# A nanobody against the Yersinia flagellar protein LafD

The binder covers a surface of Yersinia LafD formed by two helices and the short loop between them. Aliphatic side chains make up much of this surface, with charged and polar groups among them. The binder is a 115-residue nanobody, whose three CDR loops supply the contacts.

Target sequence: MTILATAEALSSELESVSQSKDWPRLLLVDERVAHLLVSIAKQKVSSDSVQSLKLLQQSHQRAIQRCQAYQQVLKADMEQMRNRQEGISAYAATAIRAYHDMAQEEGR

Starting nanobody: EVQLVESGGGLVQTGDSLRLSCAASGSIDFVLWMAWFRQAPGKQRELVARVLAGDYIEYADFAKVRFTISRDTAKQTVYLQMSSLRPEDTAVYYCAVDVDSRDYWGQGTQVTVSS

A model of the two together, with the target as the first chain:
């Protein structure tokens, strides 16, 4: 698969998984983006791949922004749950753990 | 068309910290990575740290614990925070970037760590 085709496929996946809030799959796609960029940095890249890499970066940034926006919604929901009912739902705790794992992976 | 200006080097003692800065200017459309390399006297130039598009970060093994790379995209500036410096870290530190599939290099800034 060419760099162009790989970057386009990853861009589409980033948009899809982040729009559907499938954060576990976003982590897997993020690993593939990291491997692509690291491999490209170790070798010379043709100038005709630059545009597809720009679009990949834009899709990646949107995916991160969607994840961060979801974190803010979870924080607000957890505050409301604490005010009305003690005990955080298993769903909210699971989503926070998935977000935390993604943040640690990107900080490496 | 891209110019890099490093700053922040100097003479320090073992255990000290330094922060290096590198500002990129010129015609910049897409930055694939920004990086710090170093070259000690009589040795080959080696990667210290690199930040890639998407903010993915690579460190050399010697740098993983003691050095932190970061980037301010709005200023097109990359930083290297160096802590717990040792005499072995004495080198000329070079900023490098890949912009639009072309490599650009700064002129280097000297870091000297005395015993």
């Amino acid at each position: 698969m060419t760099i162009l085709a790989t970057a386009e496929a990853l861009s589409s996946e980033l948009e899809s998984v982040s729009q559907s809030k499938d954060w576990p799959r976003l982590l897997l796609v993020d690993e593939r983006v990291a491997h692509l960029l690291v491999s490209i940095a170790k070798q010379k890249v043709s100038s005709d791949s630059v545009q597809s890499l720009k679009l990949l970066q834009q899709s990646h940034q949107r995916a991160i922004q969607r994840c961060q926006a979801y974190q803010q919604v979870l924080k607000a929901d957890m505050e409301q749950m604490r005010n009305r009912q003690e005990g955080i739902s298993a769903y909210a705790a699971t989503a926070i753990r998935a977000y935390h794992d993604m943040a640690q992976e990107e900080g490496r | 068309e891209v110019q890099l200006v490093e700053s922040g080097g100097g003479l320090v003692q073992t255990g000290d910290s330094l922060r290096l800065s590198c500002a990129a200017s010129g015609s910049i459309d897409f930055v694939l990575w920004m990086a710090w390399f170093r070259q000690a006297p009589g040795k080959q130039r080696e990667l210290v740290a690199r930040v890639l598009a998407g903010d993915y970060i690579e460190y050399a093994d010697f740098a993983k614990v003691r050095f932190t790379i970061s980037r301010d995209t709005a200023k097109q500036t990359v930083y290297l925070q160096m802590s717990s410096l040792r005499p072995e870290d004495t080198a000329v530190y070079y900023c490098a970037v890949d912009v639009d599939s072309r490599d650009y290099w700064g002129q280097g800034t000297q870091v000297t760590v005395s015993s």

Residues are numbered sequentially along each chain, without an antibody numbering scheme. The structures and binding effects are model predictions, and experiments might show something different. Each variant is made from, and compared with, the best design so far, called the working design. All mutations are in the binder.

## Contacts with the first helix and the connecting loop

The first variant combines L32S in CDR1 with S101R in CDR3. Binder L32 packs against target I40, and binder S101 donates or accepts a hydrogen bond at the backbone of target V45. The predicted result is much poorer binding, and the pair is discarded. No reliable pose emerges. Serine may give up a hydrophobic contact, or arginine may crowd the target loop, but the two effects cannot be separated.

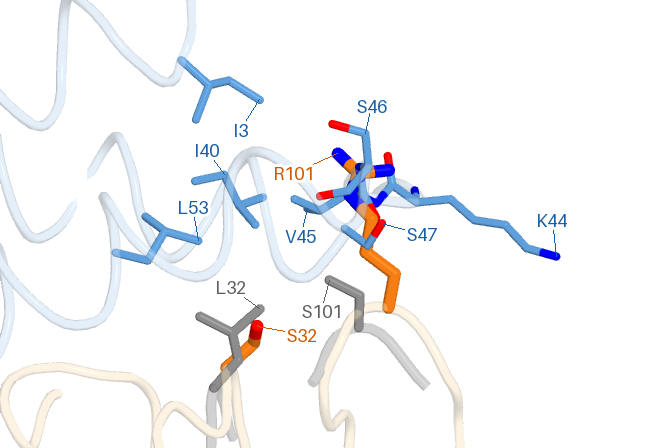
L32S and S101R are overlaid on the earlier pose near target I40 and V45, with old side chains in gray, new ones in orange and target residues in blue. Dashes in these pictures mark polar contacts in a single prediction; the discussion ignores those that don't recur across predictions.

W33Y replaces the CDR1 tryptophan that rests on target A41. The mutation makes predicted binding far weaker, so tryptophan stays. The model cannot place this variant with confidence. Alanine offers only a methyl side chain, and covering it may take the breadth of an indole ring.

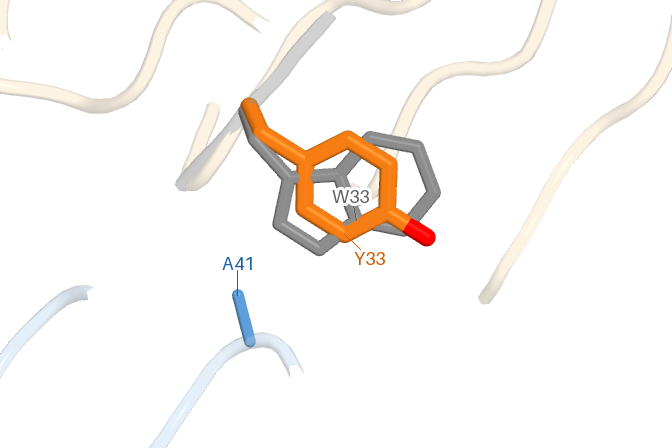
W33Y is overlaid on the earlier pose beside target A41.

R50V and Y56Q change CDR2 together. Binder R50 packs on target A41. Binder Y56 lies against target D30, V33, A34 and L37, and forms hydrogen bonds with D30, including its backbone, and with H60. In the model this pair strongly disfavors binding, and it is dropped. The pose becomes uncertain. Valine lacks the reach of arginine and glutamine lacks an aromatic face, so either could be responsible.

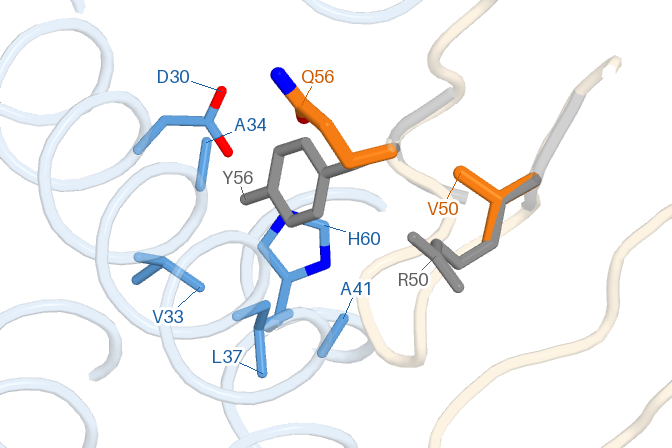
R50V and Y56Q are overlaid on the earlier pose with target D30, V33, A34, L37, A41 and H60.

D100F alters a CDR3 aspartate that only grazes target V50. If the binder takes on this mutation, its engagement with the target is expected to be severely impaired, so aspartate is retained. No dependable complex is obtained. So faint an original contact does not explain the loss, although a bulky ring might disturb the shape of CDR3.

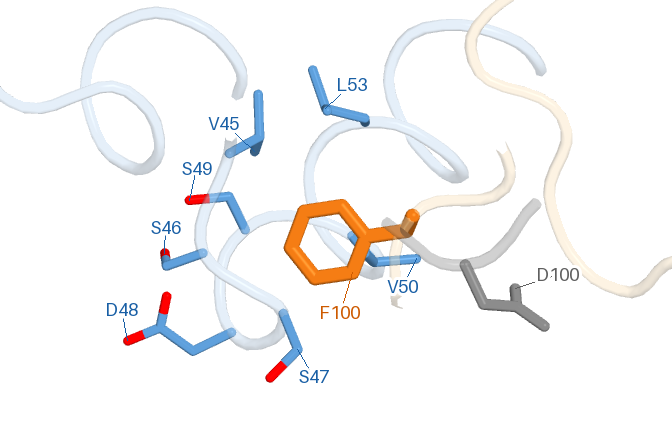
D100F is overlaid on the earlier pose near target V45, S47, V50 and L53.

Y56W enlarges the binder ring that packs along the first helix and hydrogen-bonds to target D30 and H60. The mutant shows greatly diminished binding in the prediction and is set aside. Its placement is unreliable. Tryptophan is aromatic but has a different outline and no hydroxyl, which suggests that aromatic character alone is insufficient here.

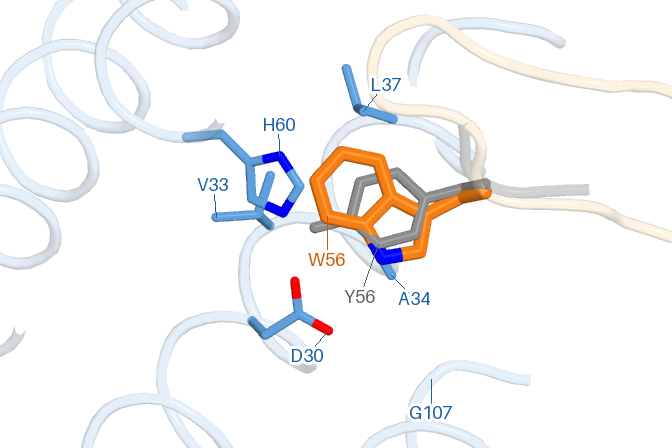
Y56W is shown with target D30, V33, A34, L37 and H60.

S101A and D103E both lie in CDR3. Binder S101 has its hydrogen bond to the backbone of target V45, while binder D103 makes no persistent target contact. The predicted result is improved binding, and both mutations enter the working design. A101 now packs against V45, and E103 also lacks a lasting contact. A methyl group may suit the neighboring valine better than a hydroxyl does, but an indirect contribution from E103 cannot be excluded.

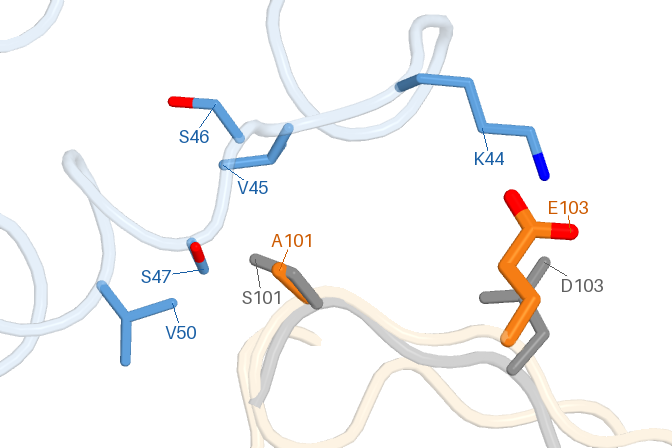
S101A and D103E are shown with target K44, V45, S46, S47 and V50.

## The patch from target D30 to A41

Y56S removes the binder ring that, in the working design, packs on target D30, V33, A34, L37 and H60 and hydrogen-bonds to D30 and H60. The change makes computed binding much weaker and is not kept. No convincing pose remains. Serine has a hydroxyl but holds it close to the backbone, so tyrosine probably serves both as a packing surface and as a spacer that delivers the polar group.

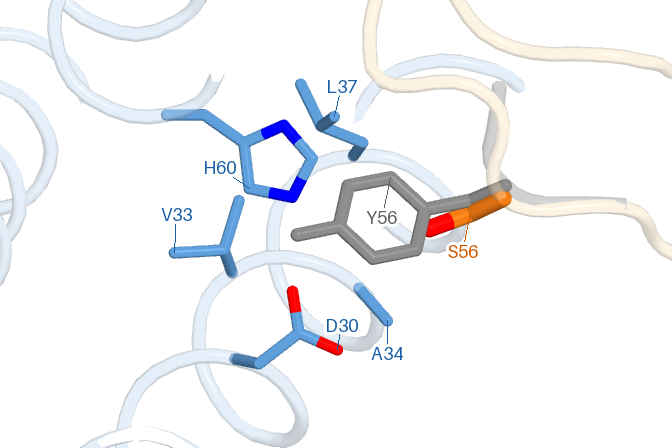
Y56S is overlaid on the earlier pose with target D30, V33, A34, L37 and H60.

W33Y is now made in the design carrying A101 and E103, where the tryptophan still contacts target A41. The mutation is predicted to disfavor binding, and W33 is retained. This time a pose is available: Y33 packs on A41, but a salt bridge between binder E58 and target K42 disappears. The larger ring may therefore help position neighboring contacts as well as make its own.

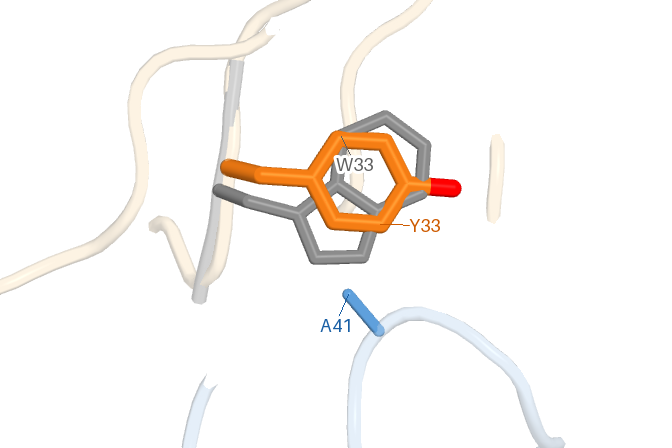
W33Y is shown next to target A41.

L52H is combined with Y56W. Binder L52 sits against target L37 and V38, beside the stretch that binder Y56 covers. With both mutations, engagement is expected to be badly impaired, and neither is adopted. The model finds no trustworthy arrangement. A polar histidine may fit poorly against two aliphatic residues, but Y56W alone already carries a large predicted penalty, so little can be concluded about L52H.

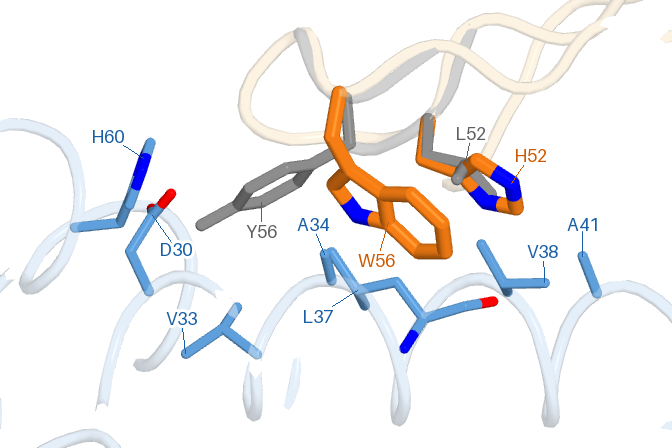
L52H and Y56W are overlaid on the earlier pose with target D30, L37, V38 and H60.

Y56R and A101H affect separate parts of the site: binder Y56 bonds to target D30 and H60, and binder A101 packs on target V45. The double mutant has sharply diminished predicted binding and is discarded. Its pose is in doubt. Arginine could in principle pair with D30, yet it cannot reproduce tyrosine's flat ring, and histidine may be too large beside V45. Neither explanation is tested on its own.

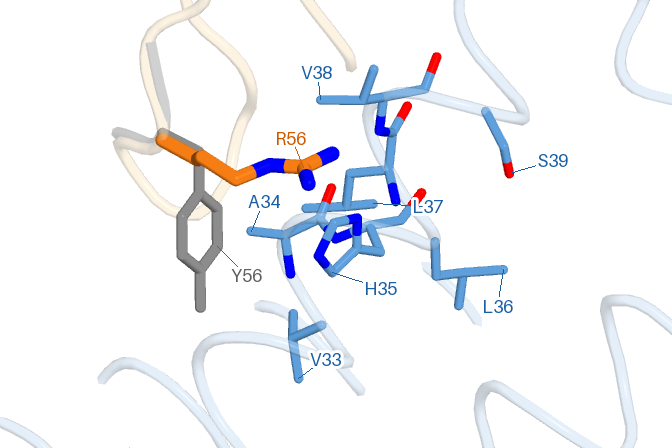
Y56R is overlaid on the earlier pose near target V33, A34, L37 and V38.

R50I puts a branched hydrophobic residue in place of the binder arginine that packs on target A41. The computed result is far poorer binding, so arginine stays. The complex cannot be modelled with confidence. Like valine, isoleucine is shorter and branches near the backbone. Arginine's length or its polar tip may matter more than added hydrophobicity, even opposite an alanine.

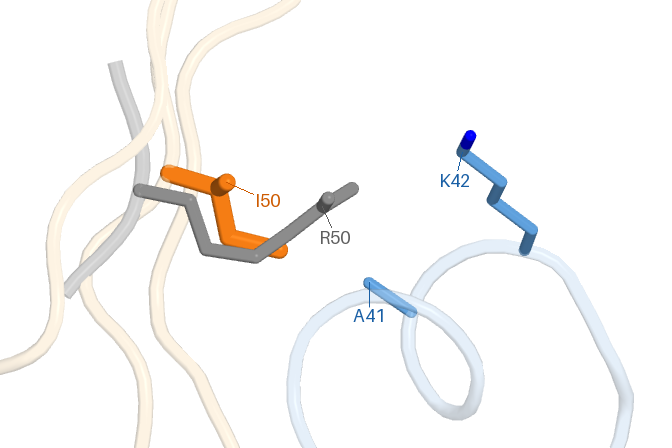
R50I is shown with target A41 and K42.

## Hydrophobic side chains of CDR1 and CDR2

F30L changes the binder residue that lies across target V50, L53, K54 and Q57 on the second helix. It makes predicted binding much weaker, and phenylalanine is kept. The variant has no well-defined pose. Leucine remains hydrophobic, but probably cannot span these successive helical turns as a broad ring does.

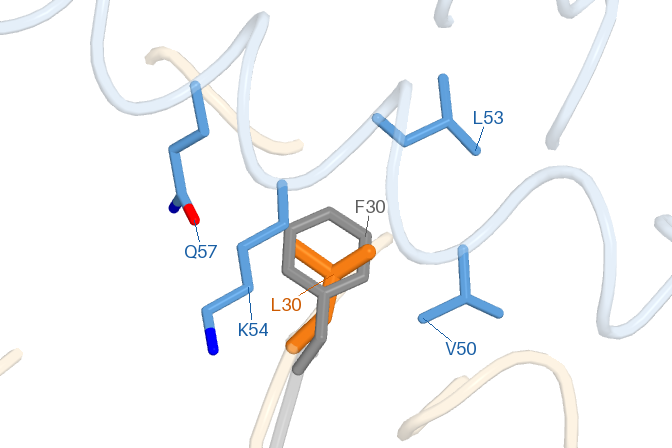
F30L is shown with target V50, L53, K54 and Q57.

L32K introduces a charge where the binder leucine meets target I40. In the model it heavily disfavors binding and is not carried forward. No secure placement is found. Burying an ammonium group against a nonpolar surface is costly, a likely explanation that also agrees with the earlier variant containing the polar L32S.

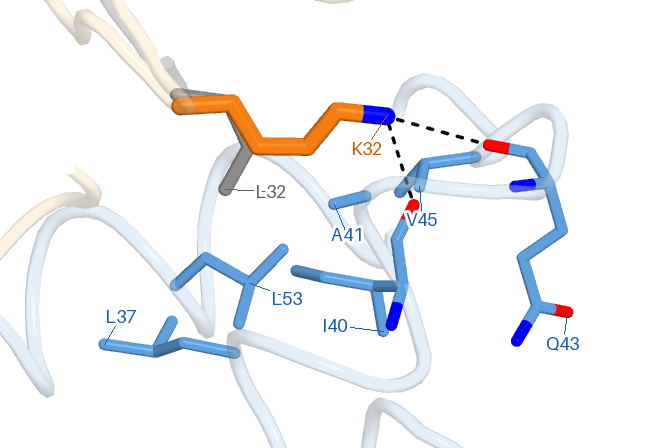
L32K is shown with target L37, I40, A41, V45 and L53.

L52F enlarges the binder side chain that packs on target L37 and V38. If the binder takes it on, engagement is predicted to be impaired, so leucine remains. F52 keeps both contacts and also reaches target A41. However, binder W33 loses its packing on A41, and binder E58 loses its salt bridge to target K42. The ring appears to gain its contact by displacing a neighbor.

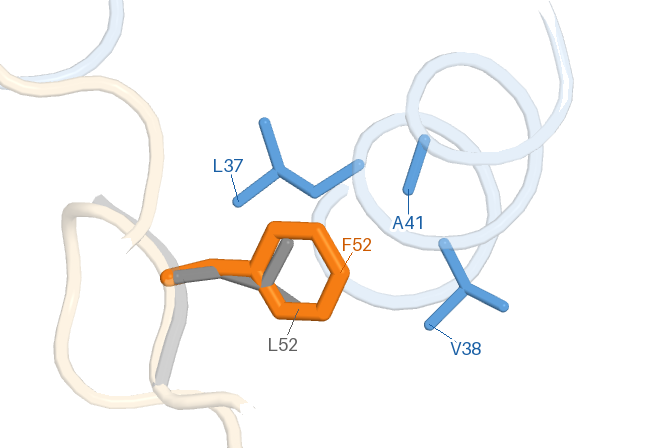
L52F is shown with target L37, V38 and A41.

W33F places a smaller, wholly nonpolar ring at the binder position facing target A41. The mutant's modelled binding is greatly diminished, and it is dropped. F33 makes no lasting target contact. Binder F30 also loses target V50, binder Y56 stops packing on target H60, and the bridge from binder E58 to target K42 breaks. Together with the tyrosine variants, these scattered losses suggest that tryptophan helps seat the whole nanobody.

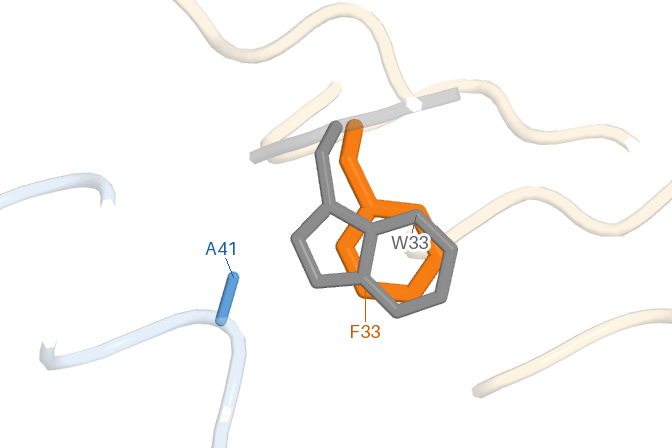
W33F is shown beside target A41.

## The second helix and nearby binder positions

D29E lengthens by one methylene the CDR1 residue that forms a salt bridge with target K54. The predicted result is improved binding, and E29 joins the working design. Glutamate keeps the salt bridge and adds packing against K54, while elsewhere binder E58 gains contact with target V38. The longer side chain probably lets the charges pair while its carbon atoms rest against the lysine.

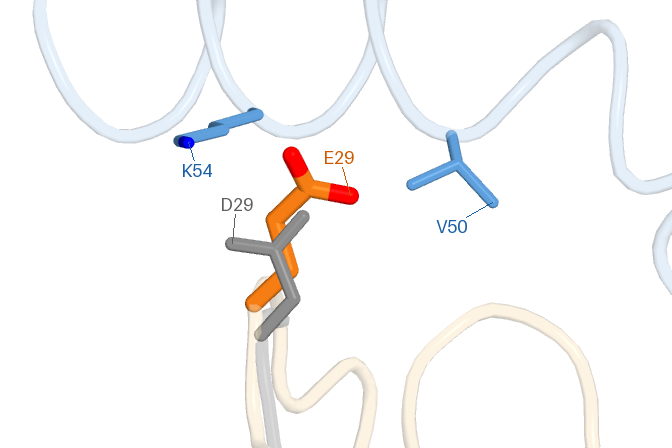
D29E is shown with target V50 and K54.

G54M adds a side chain in CDR2, where the binder glycine makes only marginal contact with target Q57 and H60. It makes computed binding stronger and is carried forward. M54 packs on target V33, L37, L56, Q57 and H60, touching both helices. Binder A101 gains packing on target S47, while binder Y56 gives up its packing on H60. Flexible, nonpolar methionine seems to fill a space between the helices that glycine leaves empty.

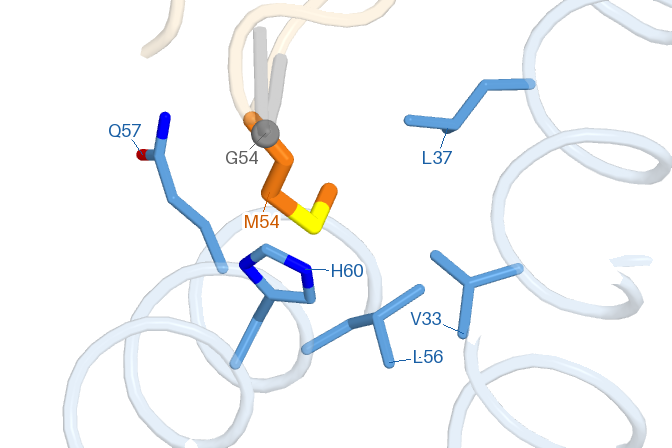
G54M is shown with target V33, L37, L56, Q57 and H60.

I28M in CDR1 is paired with V99A in CDR3, and neither original residue contacts the target consistently. The pair has a roughly neutral predicted influence on binding, so the working design stays as it is. Neither new residue makes a stable contact. Binder E29 loses its packing on target K54 and binder A101 its packing on target V45, but these shifts have no clear net cost.

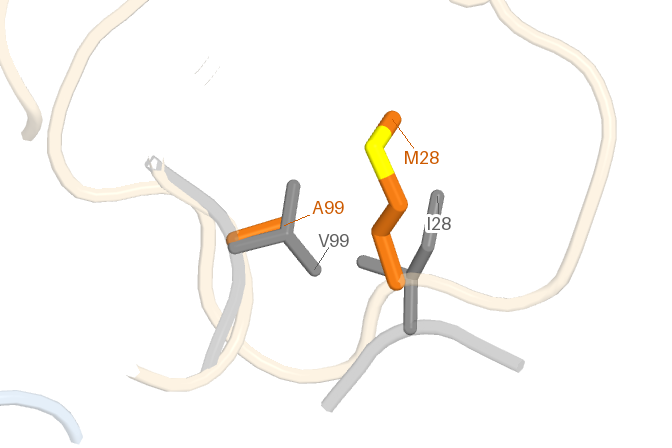
I28M and V99A are shown, with no target residue close enough to be drawn.

## The complete interface

The best design carries D29E, G54M, S101A and D103E. Its predicted binding is far better than that of the starting nanobody, and its interface is modelled with confidence.

Final nanobody: EVQLVESGGGLVQTGDSLRLSCAASGSIEFVLWMAWFRQAPGKQRELVARVLAMDYIEYADFAKVRFTISRDTAKQTVYLQMSSLRPEDTAVYYCAVDVDAREYWGQGTQVTVSS

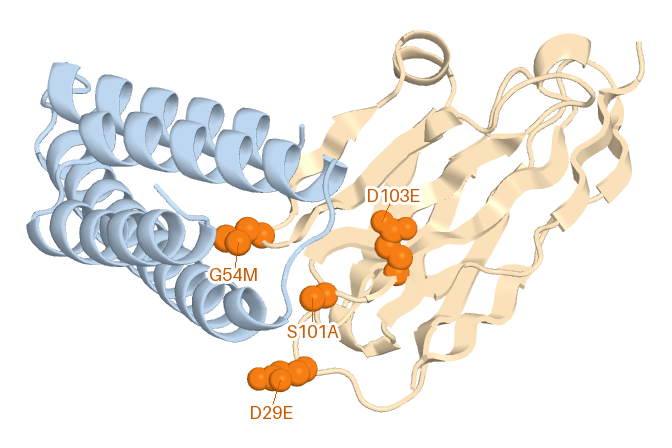
The final complex is shown with the target in pale blue, the binder in pale orange and the side chains that differ from the start as orange spheres.

The predictions favor a binder that covers both target helices with closely fitted side chains. On the first helix, binder position 56 prefers tyrosine, whose ring packs along target V33, A34 and L37 while the residue hydrogen-bonds to D30 and H60. Binder L32 and L52 supply moderately sized aliphatic groups against target I40, L37 and V38. Target A41 is best met by the large ring of binder W33 and the long side chain of binder R50.

On the second helix, the model favors phenylalanine at binder position 30, against target L53, K54 and Q57, and glutamate at position 29, paired with target K54. Methionine at binder position 54 reaches into the space between the helices. At the target loop, a small alanine at binder position 101 packs on V45 and S47, although its predicted benefit is seen only together with E103.

The changes to avoid, according to these predictions, are smaller rings at binder positions 30 and 33 or their removal, replacement of Y56, a charge at 32, short branched residues at 50, and phenylalanine at 52 or 100. Added bulk is favored where it appears to fill vacant space and leaves the main neighboring contacts in place.